# Exploring a minibinder's interface with a DUF1440 protein

The surface this binder covers is a largely nonpolar stretch of helices, bordered by loops and some polar side chains, on a DUF1440 domain-containing protein from Burkholderiales. The binder has 82 residues and four helices.

Target sequence: MHPYLKDIVSGSLAGGLSMLVLALRGRAEKGSAVAPLNAPSHWLHGERALRQTRPSWRYTATGALIHHASALMWGGIFNRLIGKRGPATHPAKLAAGAAVMTAVAALVDFKMVPERLTPGFQHHLSRKSLVLTYGAFAAGLALAAMATRAQASRDGKTVQ

Starting binder: SKEEAKLLLKLLYLASQYFVDPSEEIKEKIKEVMSEFGISEEEQEFLIAFLEVEGSFFTNEEQKKEYLKYVKAFIEALEEDI

Modelled complex:
Amino acid sequence: MHPYLKDIVSGSLAGGLSMLVLALRGRAEKGSAVAPLNAPSHWLHGERALRQTRPSWRYTATGALIHHASALMWGGIFNRLIGKRGPATHPAKLAAGAAVMTAVAALVDFKMVPERLTPGFQHHLSRKSLVLTYGAFAAGLALAAMATRAQASRDGKTVQ
Amino acid sequence: SKEEAKLLLKLLYLASQYFVDPSEEIKEKIKEVMSEFGISEEEQEFLIAFLEVEGSFFTNEEQKKEYLKYVKAFIEALEEDI
């Protein structure tokens, strides 16, 4: 598989699954499934984005794109780290690597970047909901790696 | 709650399938679960559109088959713990 396609698949799974948890927890905690998705658009729209609770092209699509782009970045970094471990890596190590990568991403997202570059949805969601969201992100990274690794391992086994 | 956890797992399983098999059957099941959580039809439209974009990057049929095997095993393992 081409390296960039692998990064895109990993980021898409992590971003998609975490997006669903964001929506469910936003509905449960704030009465709006899209408020956590609107929040990342505060990179472009400022604090007004943090008050948006309805779907819109201006806030919801922009927020989702920013979330997706961030997921692609972390997926690419994760895939570079897995490449150093070799193609025959056991699935449990892939899951552990995904968990570690996700913890690093959460640290960066909430403690290291300026407030403008935070995801924004930490203003809507409890710590429990944030843990669930990043858990779904980690699951997405692990599932993508397991699917890709199984394919590569089979292909590499026949070479001599 | 247990019921909410089971619905969340069902949604994640359906979405994981939808990424590689964007059929109308699975889409309708996803909408049913979203409706059970109280998500509006307008919000569902946006969420489903992004699921379709996220899934559009799966083009390798062998990778899709391997992916579905791990999704099924993962979900079944989680259901045993509930």

None of these binders has been made or tested; all structures and binding effects are computed. Each mutant carries one replacement in the binder and is compared with the template, the best design so far.

## 1. F37L

Does F37L, in helix 2, impair predicted binding? Yes, severely. In the template, F37 rests against the target's L24, but the mutant cannot be placed on the target with confidence. Leucine is still hydrophobic, so the size or flat shape of the ring may be what counts.

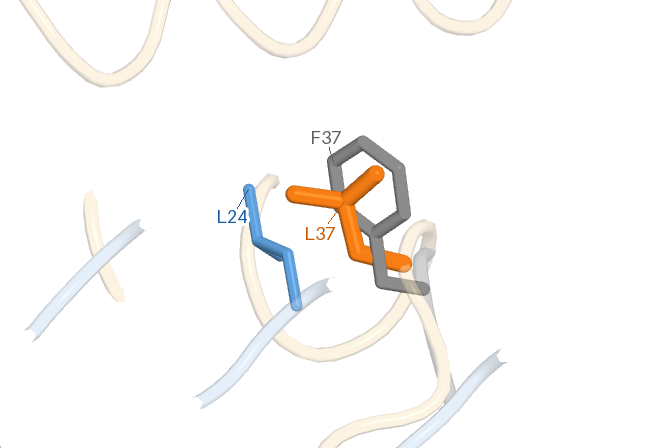
F37L overlaid on the template's pose near target L24, with the old side chain gray, the new one orange and target residues blue. In every panel, a dashed line is a polar contact in that particular model; some don't hold up in repeat predictions, and the text doesn't count them.

## 2. L11A

Would L11A, in helix 1, help or hurt the modelled interaction? It hurts badly. L11 also lies against the target's L24, and with alanine no reliable binding arrangement emerges. A lone methyl group probably leaves a gap in the nonpolar cover around that residue.

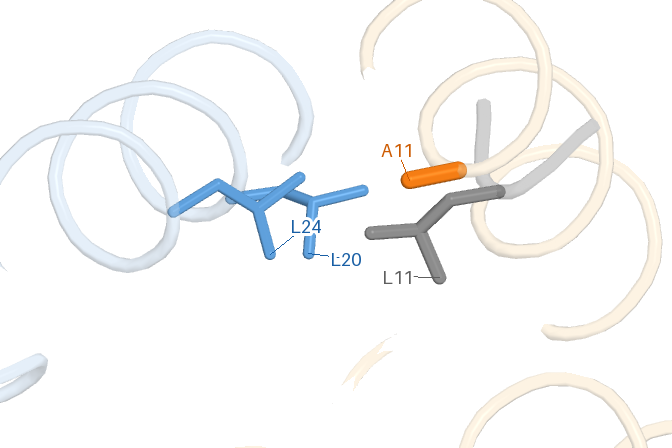
L11A with target L20 and L24.

## 3. I39D

Is the predicted effect of I39D on affinity enhancing, neutral or detrimental? Strongly detrimental. I39, in the loop after helix 2, touches the target's R27 and A33, while the mutant's placement is uncertain. Aspartate might seem a natural partner for arginine, but this spot appears to need nonpolar packing more than charge.

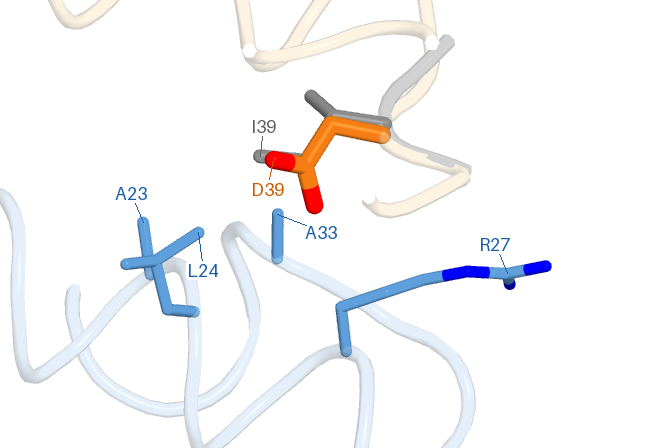
I39D overlaid on the template's pose, with target A23, L24, R27 and A33.

## 4. A15M

Can A15M, in helix 1, be expected to benefit binding? No, it is predicted to do great harm. A15 only grazes the target's L20, and methionine leaves the model without a dependable complex. A light contact need not mean spare room, and the longer side chain may crowd the interface.

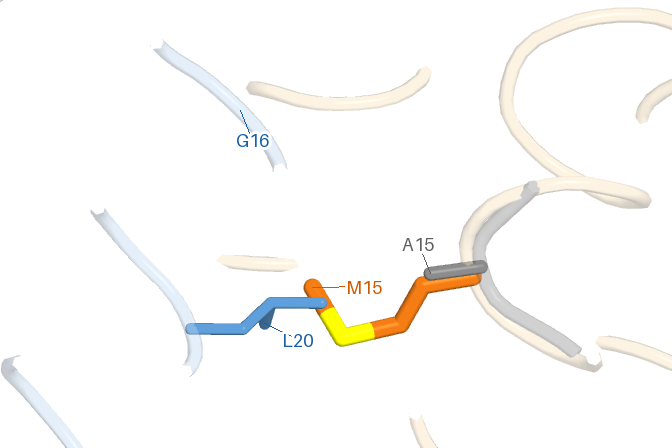
A15M overlaid on the template's pose, with target G16 and L20.

## 5. L51W

Does L51W, in helix 3, weaken modelled binding? Yes, greatly. L51 nestles against the target's M19 and L20, whereas the mutant finds no convincing fit. Tryptophan's rigid double ring is probably too bulky for a space that suits leucine.

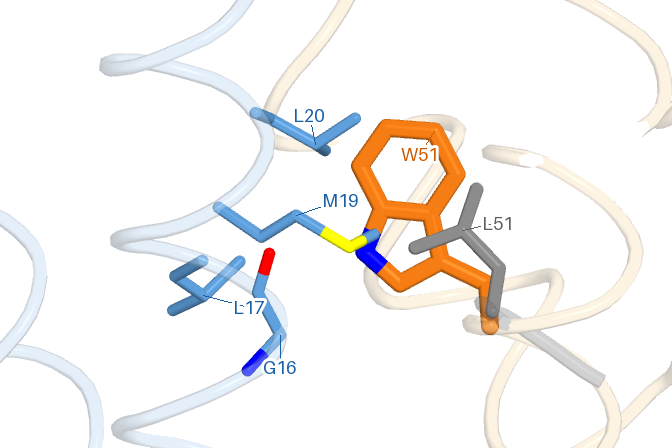
L51W overlaid on the template's pose, with target G16, L17, M19 and L20.

## 6. Y67F

Would Y67F, in helix 4, help or hurt? It hurts predicted binding. Y67 contacts the target's L13, but F67 meets I8, V9 and S12 as the binder shifts. Binder L8 gains target L17 and L20, and binder F46 gains target W57. Meanwhile, binder L8 and L11 leave target L24, and binder F19 leaves target L13.

The new contacts apparently fail to repay the lost ones. Y67 makes no hydrogen bond to the target, so the contacts do not reveal why its hydroxyl matters.

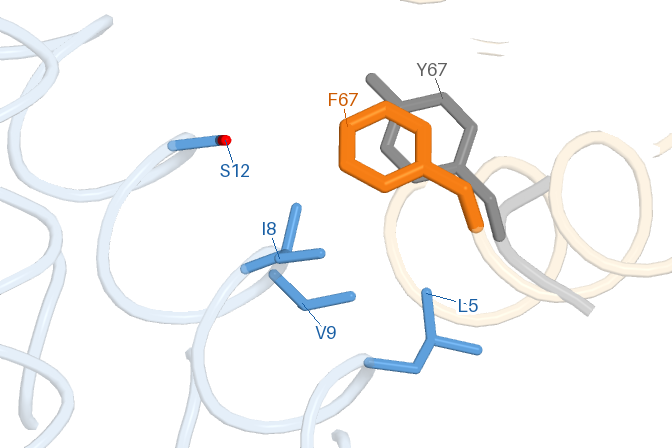
Y67F with the template overlaid on the mutant's pose, showing target L5, I8, V9 and S12.

## 7. Y70M

How should the computed effect of Y70M, also in helix 4, be classified? As detrimental. Y70 leans on the target's M146, and the mutant has no trustworthy placement. A broad ring may support that methionine better than another flexible chain can.

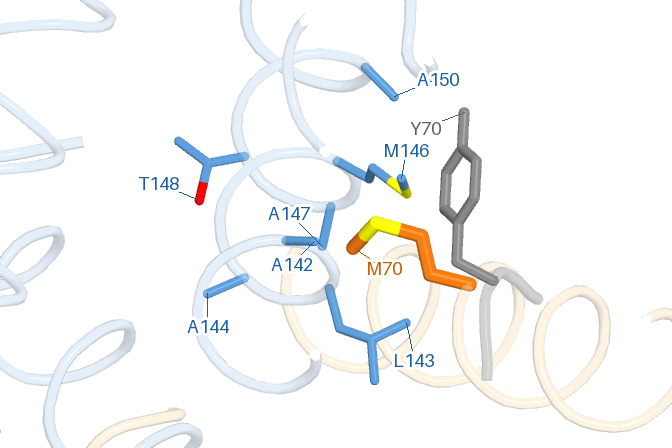
Y70M overlaid on the template's pose, with target residues including L143, M146 and A147.

## 8. F46W

Can F46W, in helix 3, be regarded as beneficial? Yes, predicted binding improves. F46 contacts the target's P55, S56 and T60; tryptophan keeps these and reaches W57 and A61. Binder F50 also picks up target L37 and T60, although binder E54 loses its hydrogen bond to target S12.

This junction of loop and helix seems to have room for a larger ring, with the added packing outweighing the lost bond. The mutant becomes the template.

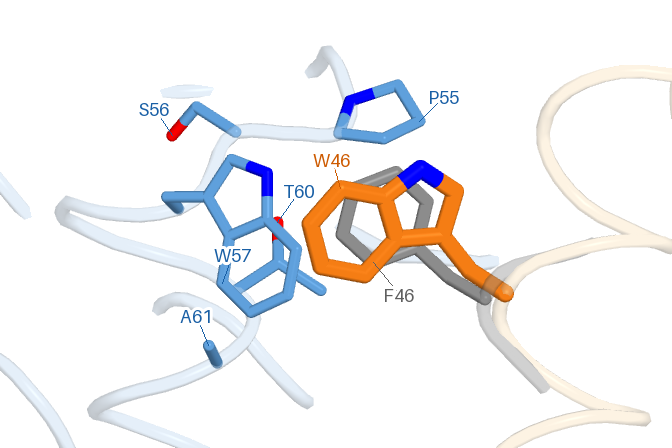
F46W with target P55, S56, W57, T60 and A61.

## 9. L47I

Does L47I, in helix 3, impair predicted binding? Yes. L47 sits firmly against the target's M19 and A23, while isoleucine merely brushes these, L20 and A33. Binder L8 also loses target L24. Isoleucine is the same size as leucine but branches nearer the backbone, which probably spoils the fit.

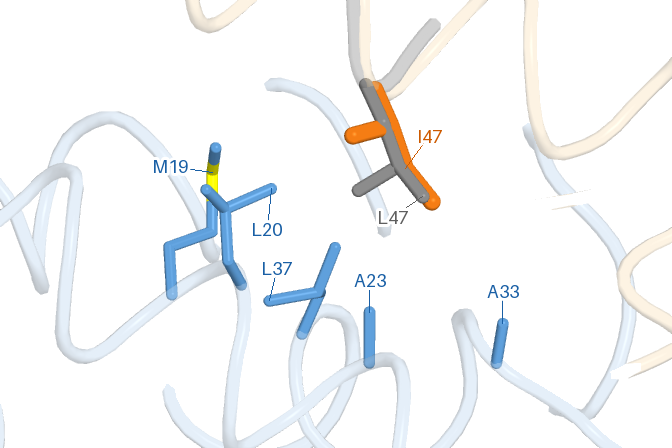
L47I with target M19, L20, A23, A33 and L37.

## 10. L47S

Would L47S help or hurt at the same position? It sharply hurts modelled binding. Leucine's contacts with the target's M19 and A23 give way to an unresolved placement. Small, polar serine presumably cannot fill this greasy space. Together, the two mutants suggest a need for both nonpolar bulk and the appropriate shape.

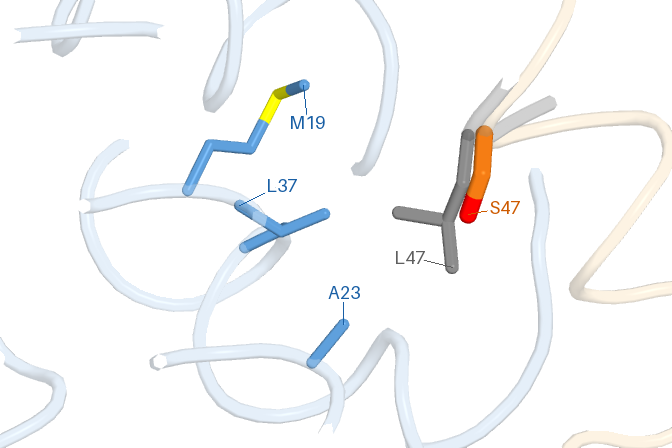
L47S with target M19, A23 and L37.

## 11. F74Y

Is F74Y, in helix 4, predicted to be enhancing, neutral or detrimental? Detrimental. F74 touches the target's A139 and L143, but tyrosine holds no consistent contact. Its hydroxyl may be hard to accommodate on a nonpolar patch with little to offer as a hydrogen-bond partner.

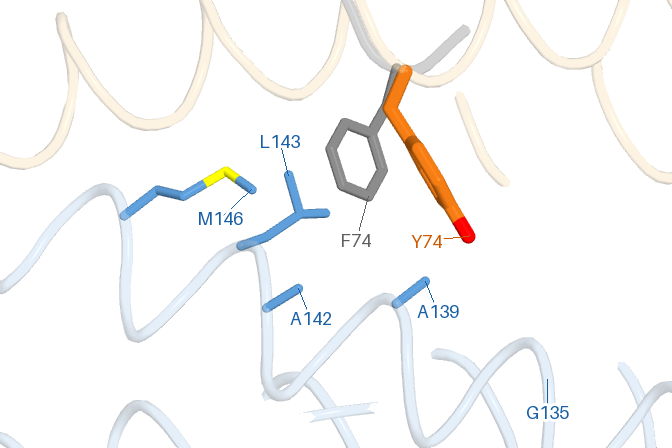
F74Y with target G135, A139, A142, L143 and M146.

## 12. F37L

Can F37L be considered beneficial now that the template carries W46? No, predicted binding is again far worse. This time leucine keeps phenylalanine's contact with the target's L24, while binder Q63 loses its hydrogen bond to target T148. Those changes do not readily explain so large a drop, but both attempts favor the ring in helix 2.

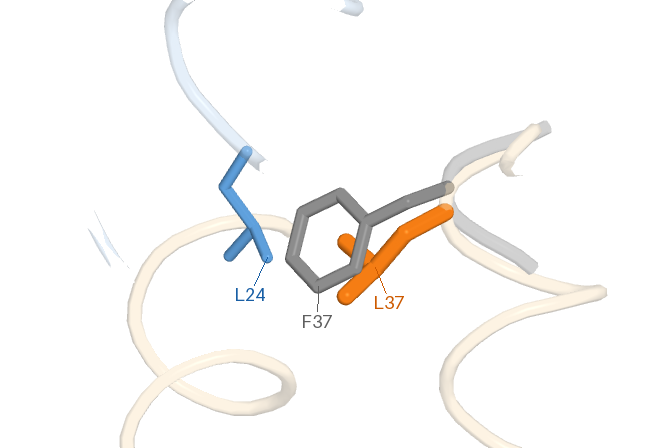
F37L with target L24.

## 13. Q63Y

Does Q63Y, in helix 4, impair predicted binding? No, it improves it. Glutamine forms a hydrogen bond with the target's T148. Tyrosine instead bonds to the backbone of A144 and lies against M1, V9, A147, T148 and Q151.

The gain plausibly comes from a ring that bridges the target's two ends while still supplying a polar link. The template now carries W46 and Y63.

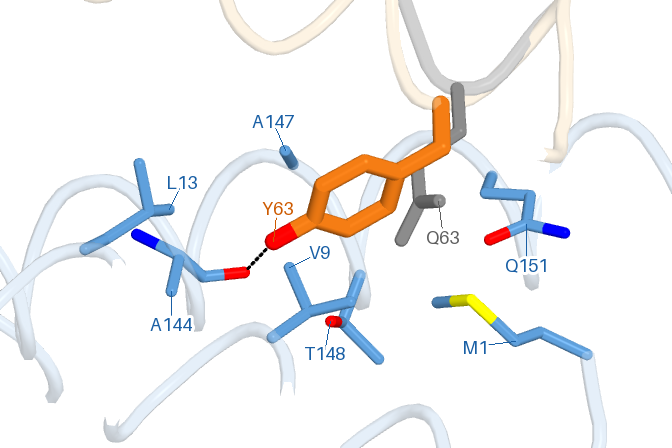
Q63Y with target M1, V9, L13, A144, A147, T148 and Q151.

## 14. L12I

Would L12I, in helix 1, help or hurt the modelled interaction? Neither, really. L12 contacts the target's L17 and L20, which isoleucine only skims, and binder Y63 loses target Q151. This position seems more forgiving of altered branching than position 47. With no gain, the template keeps leucine.

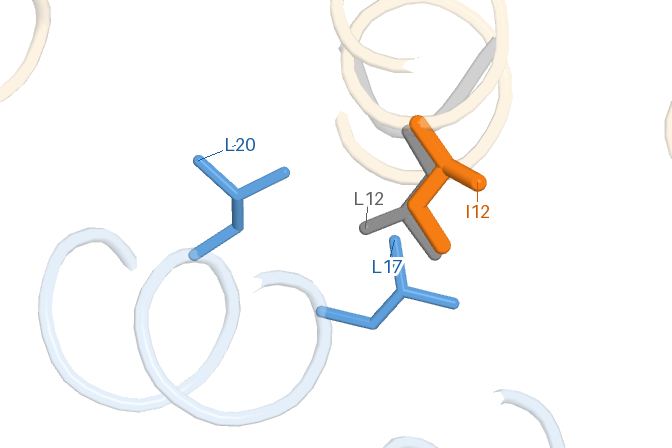
L12I with target L17 and L20.

## 15. E4Y

How does E4Y, early in helix 1, rate for predicted affinity? It is enhancing. Glutamate's salt bridge with the target's R25 becomes a hydrogen bond from tyrosine to the same residue. Exposed salt bridges often contribute little, and tyrosine may keep a polar link at a lower cost in shed water, though the contacts alone do not settle this. Y4 joins W46 and Y63 in the template.

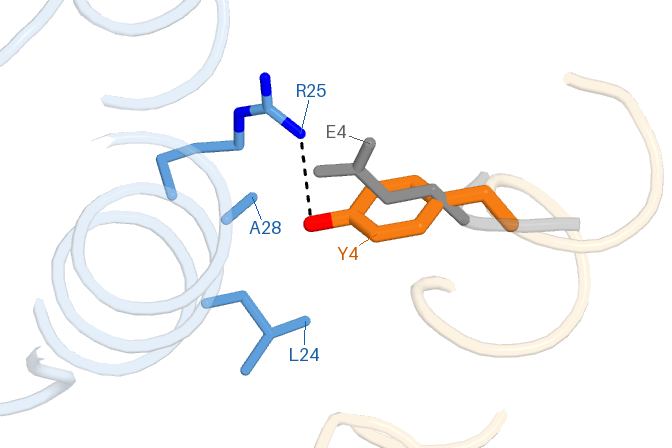
E4Y with target L24, R25 and A28.

## 16. A49F

Can A49F, in helix 3, be regarded as beneficial? No, it is inconsequential for predicted binding. Neither side chain keeps a lasting contact with the target, and binder F50 loses target L37. Extra hydrophobic bulk seems to earn nothing where it has no partner, and alanine stays.

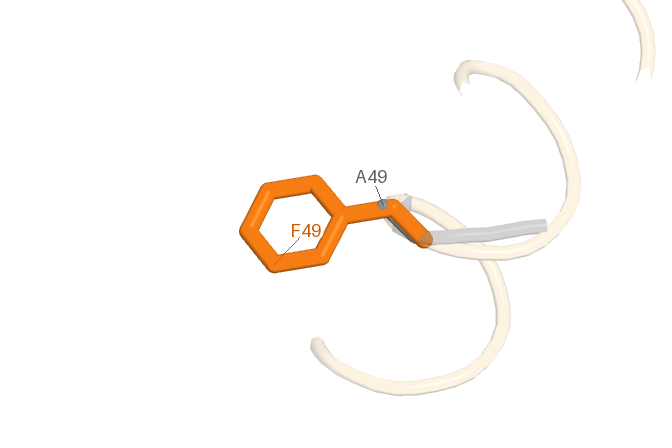
A49F, with no target residue near enough to be drawn.

## 17. Y4W

Does Y4W, in helix 1, impair modelled binding? Yes, drastically. Y4 hydrogen-bonds to the target's R25, whereas the tryptophan mutant cannot be positioned reliably. Glutamate and tyrosine both offer arginine an oxygen; tryptophan has none and is bulkier, either of which could explain the drop.

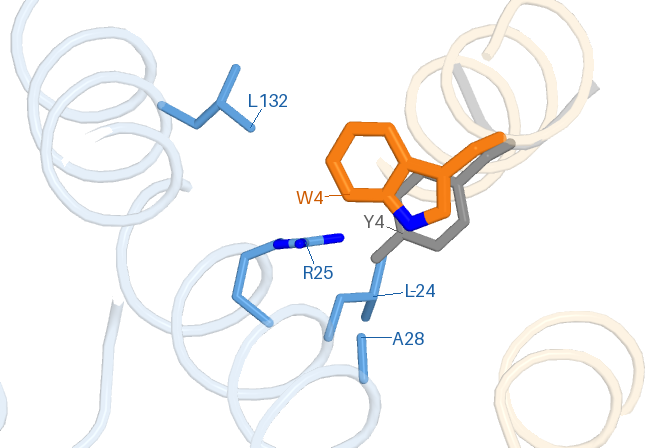
Y4W overlaid on the template's pose, with target L24, R25, A28 and L132.

## The resulting design

The best design is E4Y/F46W/Q63Y. Its predicted binding is far better than that of the starting binder, and its interface is modelled with confidence.

Final binder: SKEYAKLLLKLLYLASQYFVDPSEEIKEKIKEVMSEFGISEEEQEWLIAFLEVEGSFFTNEEYKKEYLKYVKAFIEALEEDI

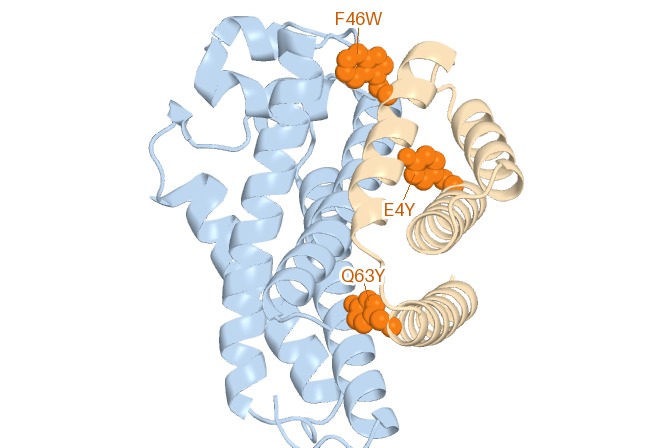
The whole final complex, with the target pale blue, the binder pale orange and side chains that differ from the start as orange spheres.

## What this target wants

The predictions favor a closely fitted nonpolar core. Binder L11 and aromatic F37 cover target L24, leucines at binder positions 47 and 51 meet target M19, and a small residue suits position 15. Binder I39 supplies nonpolar contact with target R27 and A33. Along helix 4, the models prefer Y67, Y70 and F74 against the target's L13, M146 and A139 respectively, with L143 also covered.

Around this core, the predictions reward particular aromatics: tryptophan at binder position 46 for the target patch from P55 to A61, tyrosine at 63 for packing and a backbone hydrogen bond to target A144, and tyrosine at 4 for target R25.

They argue against shrinking binder positions 11, 37 or 47, enlarging 15 or 51, putting aspartate at 39, or using tryptophan at 4. Even a hydroxyl removed at 67 or added at 74, or a shifted branch at 47, weakens predicted binding. Added bulk is favored only where the target appears to offer both room and a matching surface.